Nanobody variants against an ArsR family regulator from Thermoprotei

The nanobody covers a patch formed mainly by two helices and the loop between them on its target, an ArsR family transcriptional regulator from Thermoprotei. The surface mixes acidic side chains with aromatic and small polar ones.

Target sequence: MVKIKIEDVLPSGERISITLEGREVNKRRIMQILDLLKIMGSPPSFKEEKLGETIWRIIVENYGDGSWFTSRELLLSLERELGINVKLNTVATYLLRFYRRGLLERDKVSGYGIKYRLKAFSTTLT

Starting nanobody: DVQLVESGGGLVQPGGSLRLSCAASESIVRTPRMAWYRQGPGEQRELVAVIFITGRINYADSVKGRFTISRDNAKNMVYLLMSNLRPEDTAVYYCNRRVGGPWGQGTQVTVSS

All structures and outcomes here are predicted by a model, and none has been checked by experiment. Residues are numbered sequentially along each chain, not by an antibody scheme.

At the start, binder R33, Y37, L47 and V99 gather around target D65 in the loop. Binder F52 and R56 meet target E73, while binder R30 and P32 lie further along the same helix. Every swap is in the binder.

1. R30Q and R33N in CDR1, with R98N in CDR3, make a variant less likely to bind, by the model. In the starting design, R33 forms a salt bridge with target D65, and R98 pairs with target E61 and E81. The variant has no reliable placement on the target. Removing positive charge opposite an acidic surface is a plausible cause, though no single swap can be blamed.

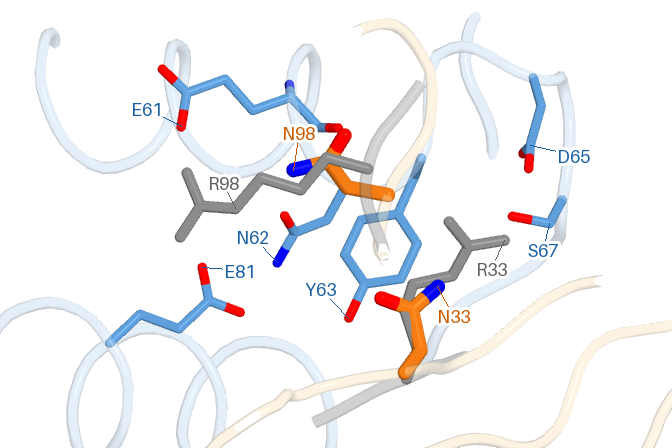
R33N and R98N laid onto the earlier pose near target E61, D65 and E81, with old side chains gray, new ones orange and target residues blue. The close-ups each come from a single predicted structure, whose polar contacts are dashed; the description keeps to bonds found in a majority of the models.

2. G55D and N58D in CDR2 come with R98H, and the model finds this variant far more likely to bind than the start. H98 rests against target N62, giving up the arginine's salt bridges. Binder position 55 makes no lasting contact before or after, and position 58 only grazes target W68, so the contacts do not explain the gain. All three swaps carry forward into the best design so far.

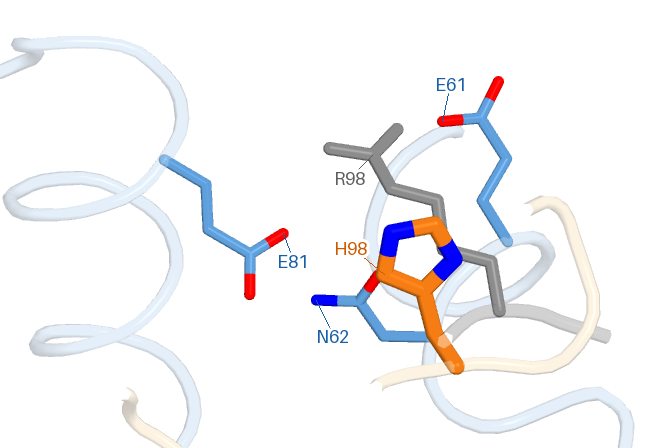
R98H beside target E61, N62 and E81.

3. T31N and P32L in CDR1, plus the reversal H98R, raise the modelled likelihood of binding, and all are kept. P32 lies against target L76, S77, R80 and E81 in the preceding design, whereas L32 keeps only E81. Binder N31 and R98 just brush target R80 and E61, respectively. Elsewhere, binder F52 gains packing with target W68 and F69, and binder I53 with target E73, although binder R56 loses its packing there. Binder R30 also no longer crowds the like charge of target R80. The benefit may come from this resettling of the interface.

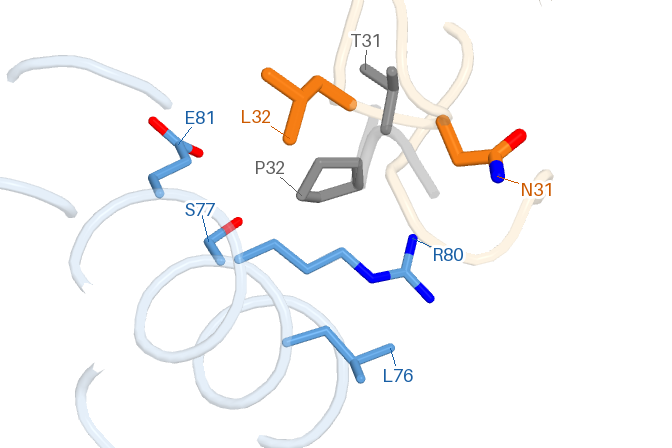
P32L and T31N beside target L76, S77, R80 and E81.

4. With N31D, R33V and the CDR2 swap I53T, the model rates binding far less likely than for the best design so far. R33 hydrogen-bonds to target S67 and the N62 backbone besides pairing with D65, and I53 lies against target E73, L76 and R80. No dependable pose emerges. Valine cannot make those polar bonds and threonine offers less nonpolar surface, so either loss could contribute.

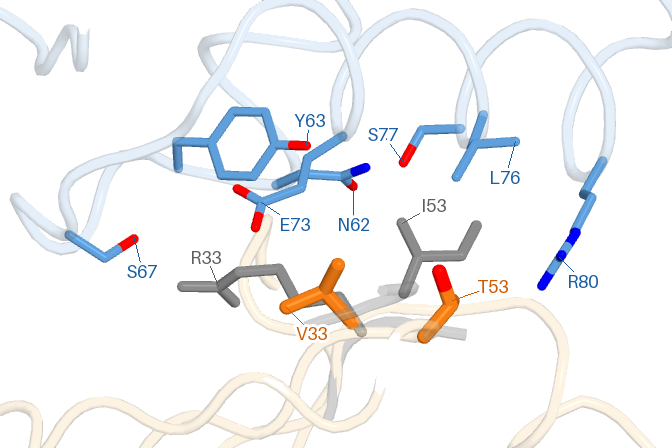
R33V and I53T laid onto the earlier pose near target N62, S67, E73, L76 and R80.

5. I53R, R98H and V99T give a variant that is far less likely to bind, by the model, and its placement is uncertain. In CDR3, V99 normally nestles against target G64 and D65 and shares a backbone hydrogen bond with target E61. Threonine makes that spot more polar, while arginine at 53 would bring positive charge near target R80. Both are possible costs.

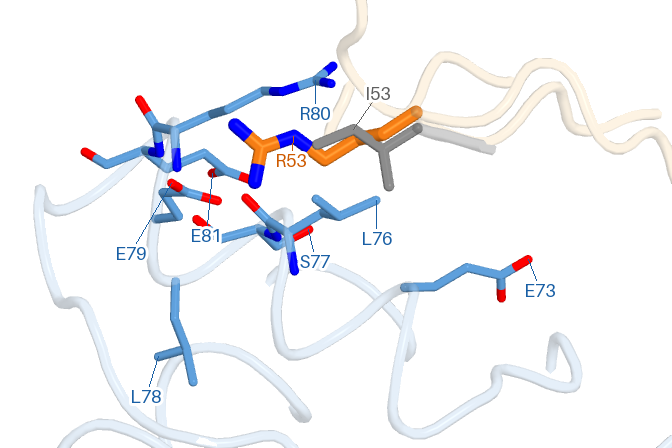
I53R laid onto the earlier pose near target E73, L76, R80 and E81.

6. F52Y, I53Y and R56K, all in CDR2, leave predicted binding far less likely. F52 sits among target Y63, W68, F69 and E73, while R56 bonds to the target W68 backbone and pairs with E73. The model cannot settle the variant on the target. The tyrosines may crowd this region, and lysine may not reproduce arginine's hydrogen-bonding reach.

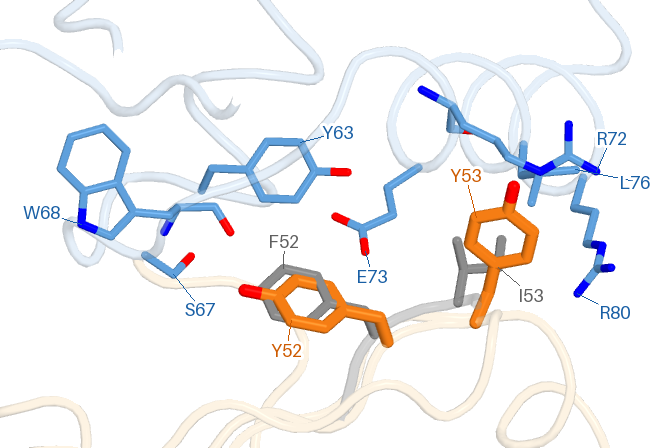
I53Y and F52Y laid onto the earlier pose near target Y63, W68, E73 and L76.

7. The CDR1 pair R30S and R33K is far less likely to bind, by the model. R30 only skims target R80, whereas R33 engages target N62, Y63, D65 and S67. Lysine keeps the charge at 33 and serine removes it at 30. With no trustworthy pose for the variant, the contacts cannot show which swap matters.

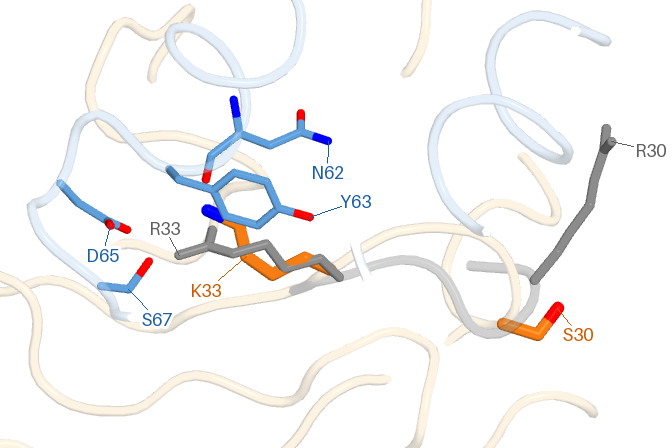
R33K and R30S laid onto the earlier pose, with target N62, Y63, D65 and S67.

8. Combining R30Y with I53K sharply lowers the modelled likelihood of binding. The variant finds no well-defined position. Lysine replaces a branched hydrocarbon beside target L76 and R80, so poorer packing or charge repulsion is a reasonable guess. The loss of binder R30 may also count, despite its marginal contact.

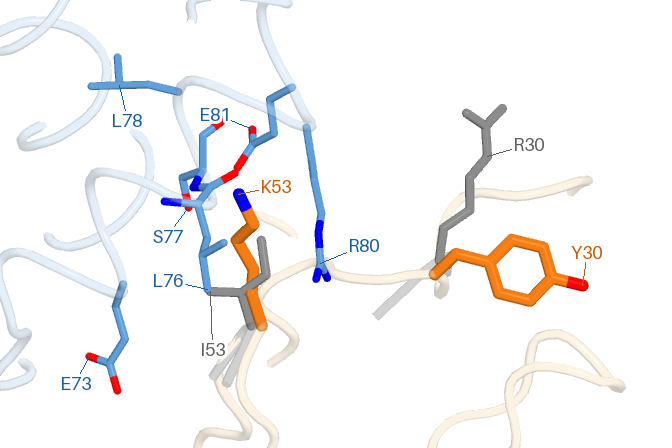
I53K and R30Y laid onto the earlier pose near target E73, L76, R80 and E81.

9. For R33H with R98N, binding is far less likely according to the model, which offers no firm pose. R98 has little contact to lose, only a light touch on target E61. Histidine at 33 is shorter than arginine and mostly neutral, so it probably cannot maintain the salt bridge to target D65.

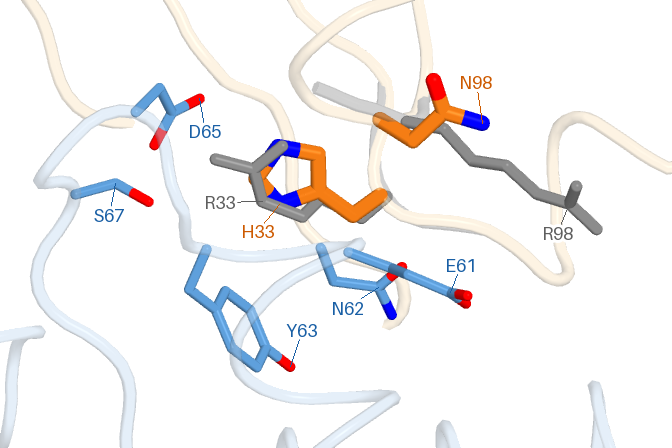
R33H and R98N laid onto the earlier pose near target E61, N62, D65 and S67.

10. I53F, T54N and V99Q make the nanobody far less likely to bind, by the model. F53 keeps target E73 and L76 but loses R80, and N54 gives up threonine's hydrogen bond to E73. Q99 bonds to the target backbone at D65 instead of E61 and no longer rests on G64. Binder F52 also loses target Y63 and W68. New contacts from binder L32 and R98 apparently do not make up for a looser CDR2.

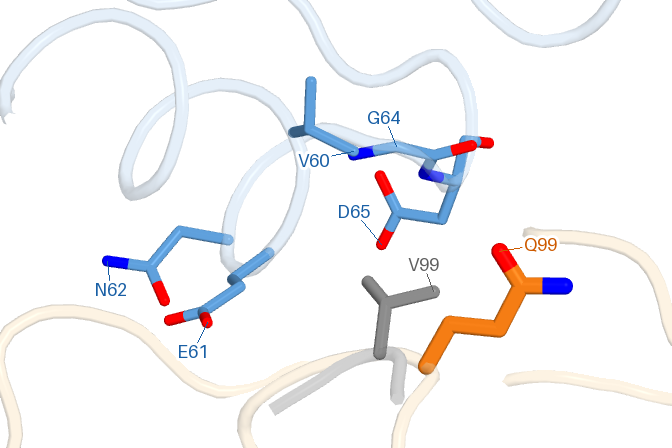
V99Q beside target E61, G64 and D65.

11. The variant with F52L, I53G and V99I is predicted to be far less likely to bind. Its position on the target is unresolved. Leucine removes the ring that meets target Y63, W68 and F69, glycine removes the side chain against target L76, and isoleucine adds bulk by target G64. Lost CDR2 packing is a likely contributor, though crowding at 99 cannot be excluded.

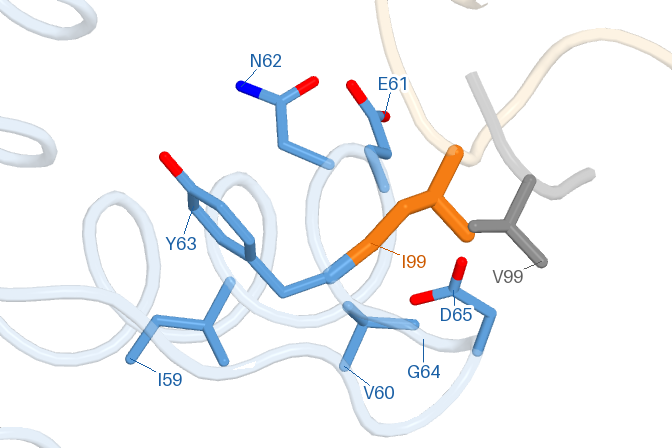
V99I beside target E61, Y63, G64 and D65.

12. F52K and R56N make binding less likely, by the model. K52 leaves the target's aromatic cluster and hardly reaches E73, N56 holds no stable contact, and binder T54 loses its hydrogen bond to target E73. Binder I53 picks up contacts with target S77 and R80, which seem too little to replace the ring and the salt bridge.

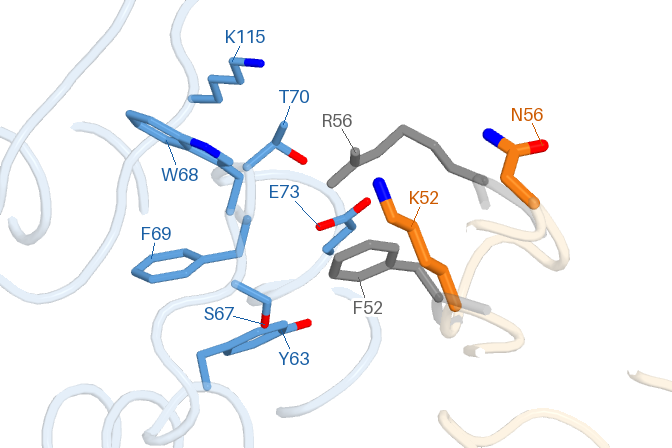
F52K and R56N beside target Y63, W68, F69, E73 and K115.

13. I28N and R33K in CDR1 yield a variant more likely to bind, by the model, and it becomes the best design so far. Position 28 has no steady contact with either side chain. K33 keeps the bond to the target N62 backbone and the D65 salt bridge, but drops arginine's packing and its bond to S67. Binder F52 now reaches target S67. Lysine is therefore tolerated at 33, which casts suspicion on R30S in variant 7, although neither swap here is tested alone.

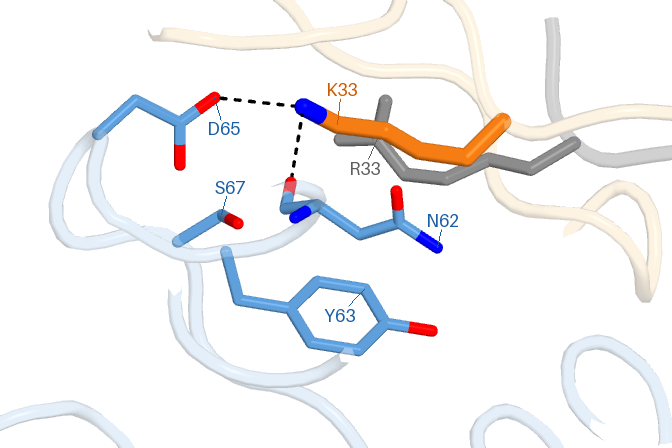
R33K beside target N62, Y63, D65 and S67.

14. Restoring arginine through K33R, alongside G101S in CDR3, makes predicted binding less likely. R33 regains target Y63 and S67, and position 101 makes no persistent contact either way. Binder R98 settles against target E61, but binder L32 loses target E81 and binder F52 loses target S67. Lysine may leave its neighbours a better fit, or serine may alter the shape of CDR3.

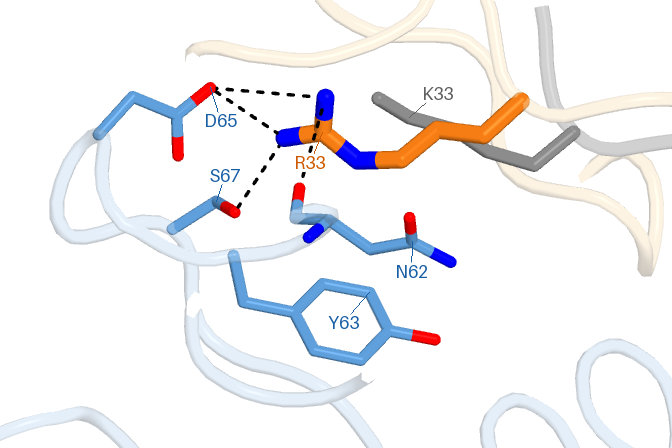
K33R beside target N62, Y63, D65 and S67.

15. After A35E in CDR1 and R97S in CDR3, the model judges binding far less likely. In the best design so far, A35 lies just within reach of target D65, and R97 forms a salt bridge with target E81. The variant has no convincing pose. Placing an acid near D65 and removing the partner of E81 would both be expected to worsen the charge match.

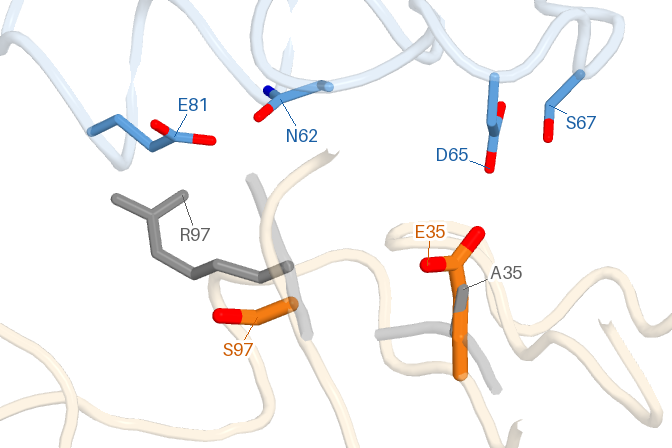
R97S and A35E beside target N62, D65, S67 and E81.

16. K33R, F52H and T54D together are less likely to bind, by the model. R33 recovers its broader set of contacts, but H52 keeps only target E73, losing Y63, S67, W68 and F69. D54 replaces a hydrogen bond to target E73 with a nearby like charge. These costs plausibly outweigh new backbone hydrogen bonds from binder N31 and I53 to target R80.

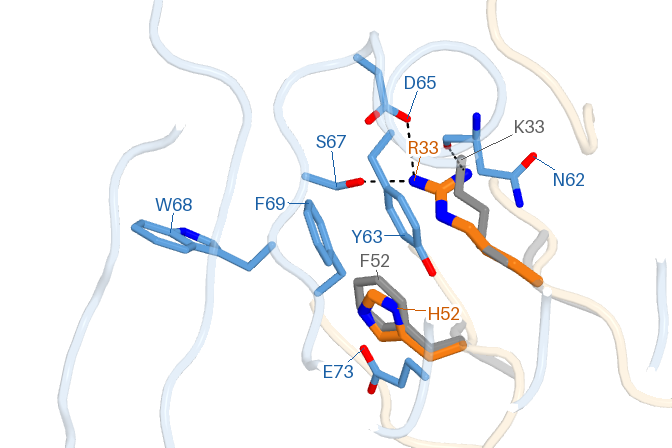
K33R and F52H beside target Y63, D65, W68, F69 and E73.

17. N31W with R56N is far less likely to bind in the model's estimate, and cannot be placed with any certainty. N31 only grazes target R80, while R56 links the target W68 backbone and E73. Asparagine is short and uncharged and probably loses those links, as in variant 12. The bulky tryptophan may add a cost of its own.

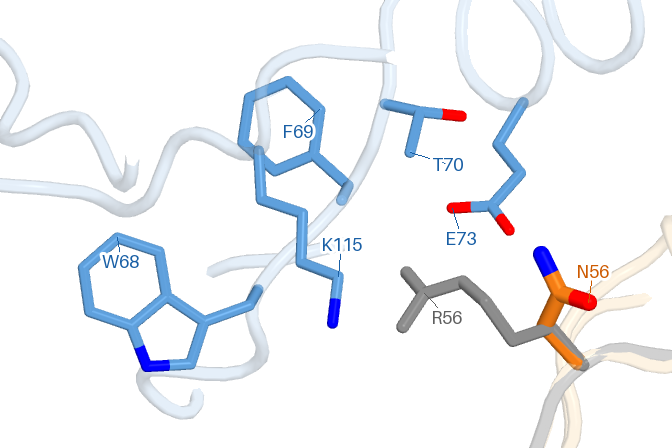
R56N laid onto the earlier pose near target W68, E73 and K115.

The best design overall is variant 13, which carries I28N, T31N, P32L, R33K, G55D and N58D. By the model, it is far more likely to bind than the start, and its interface is predicted with confidence.

Final nanobody: DVQLVESGGGLVQPGGSLRLSCAASESNVRNLKMAWYRQGPGEQRELVAVIFITDRIDYADSVKGRFTISRDNAKNMVYLLMSNLRPEDTAVYYCNRRVGGPWGQGTQVTVSS

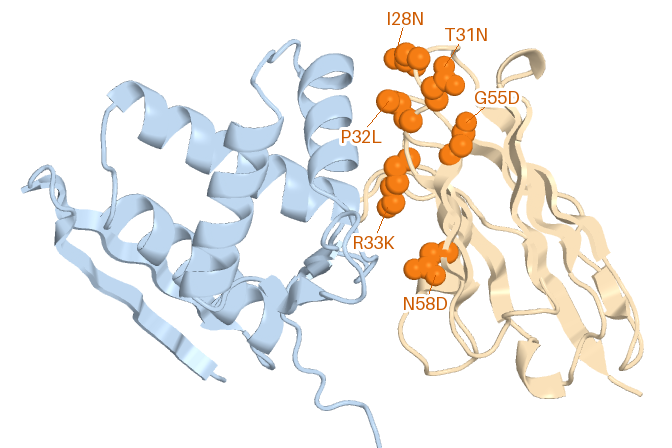
The whole final complex, with the target pale blue, the binder pale orange and side chains that differ from the start as orange spheres.

The predictions favor a binder that meets the target's acids with well-placed partners. Target D65 takes a long, positive side chain at binder position 33, lysine in the best design, and a hydrogen bond from framework Y37, with binder L47 and V99 packed alongside. Target E73 takes binder R56 and the hydroxyl-bearing T54, while target E81 pairs with binder R97 and supports L32. Between these polar anchors, the predictions favor phenylalanine at 52 against target Y63, W68 and F69, and isoleucine at 53 against the helix around target L76.

Because swaps come in groups, the things to avoid are inferences: short or neutral side chains at 33, asparagine at 56, charge or altered bulk at 52 and 53, and acids next to target D65 or E73. Added acids are tolerated at binder positions 55 and 58, which make little or no contact. The predictions also favor keeping binder R30 and V99, since every variant that replaces either fares worse, even though R30 scarcely meets the target in the later designs.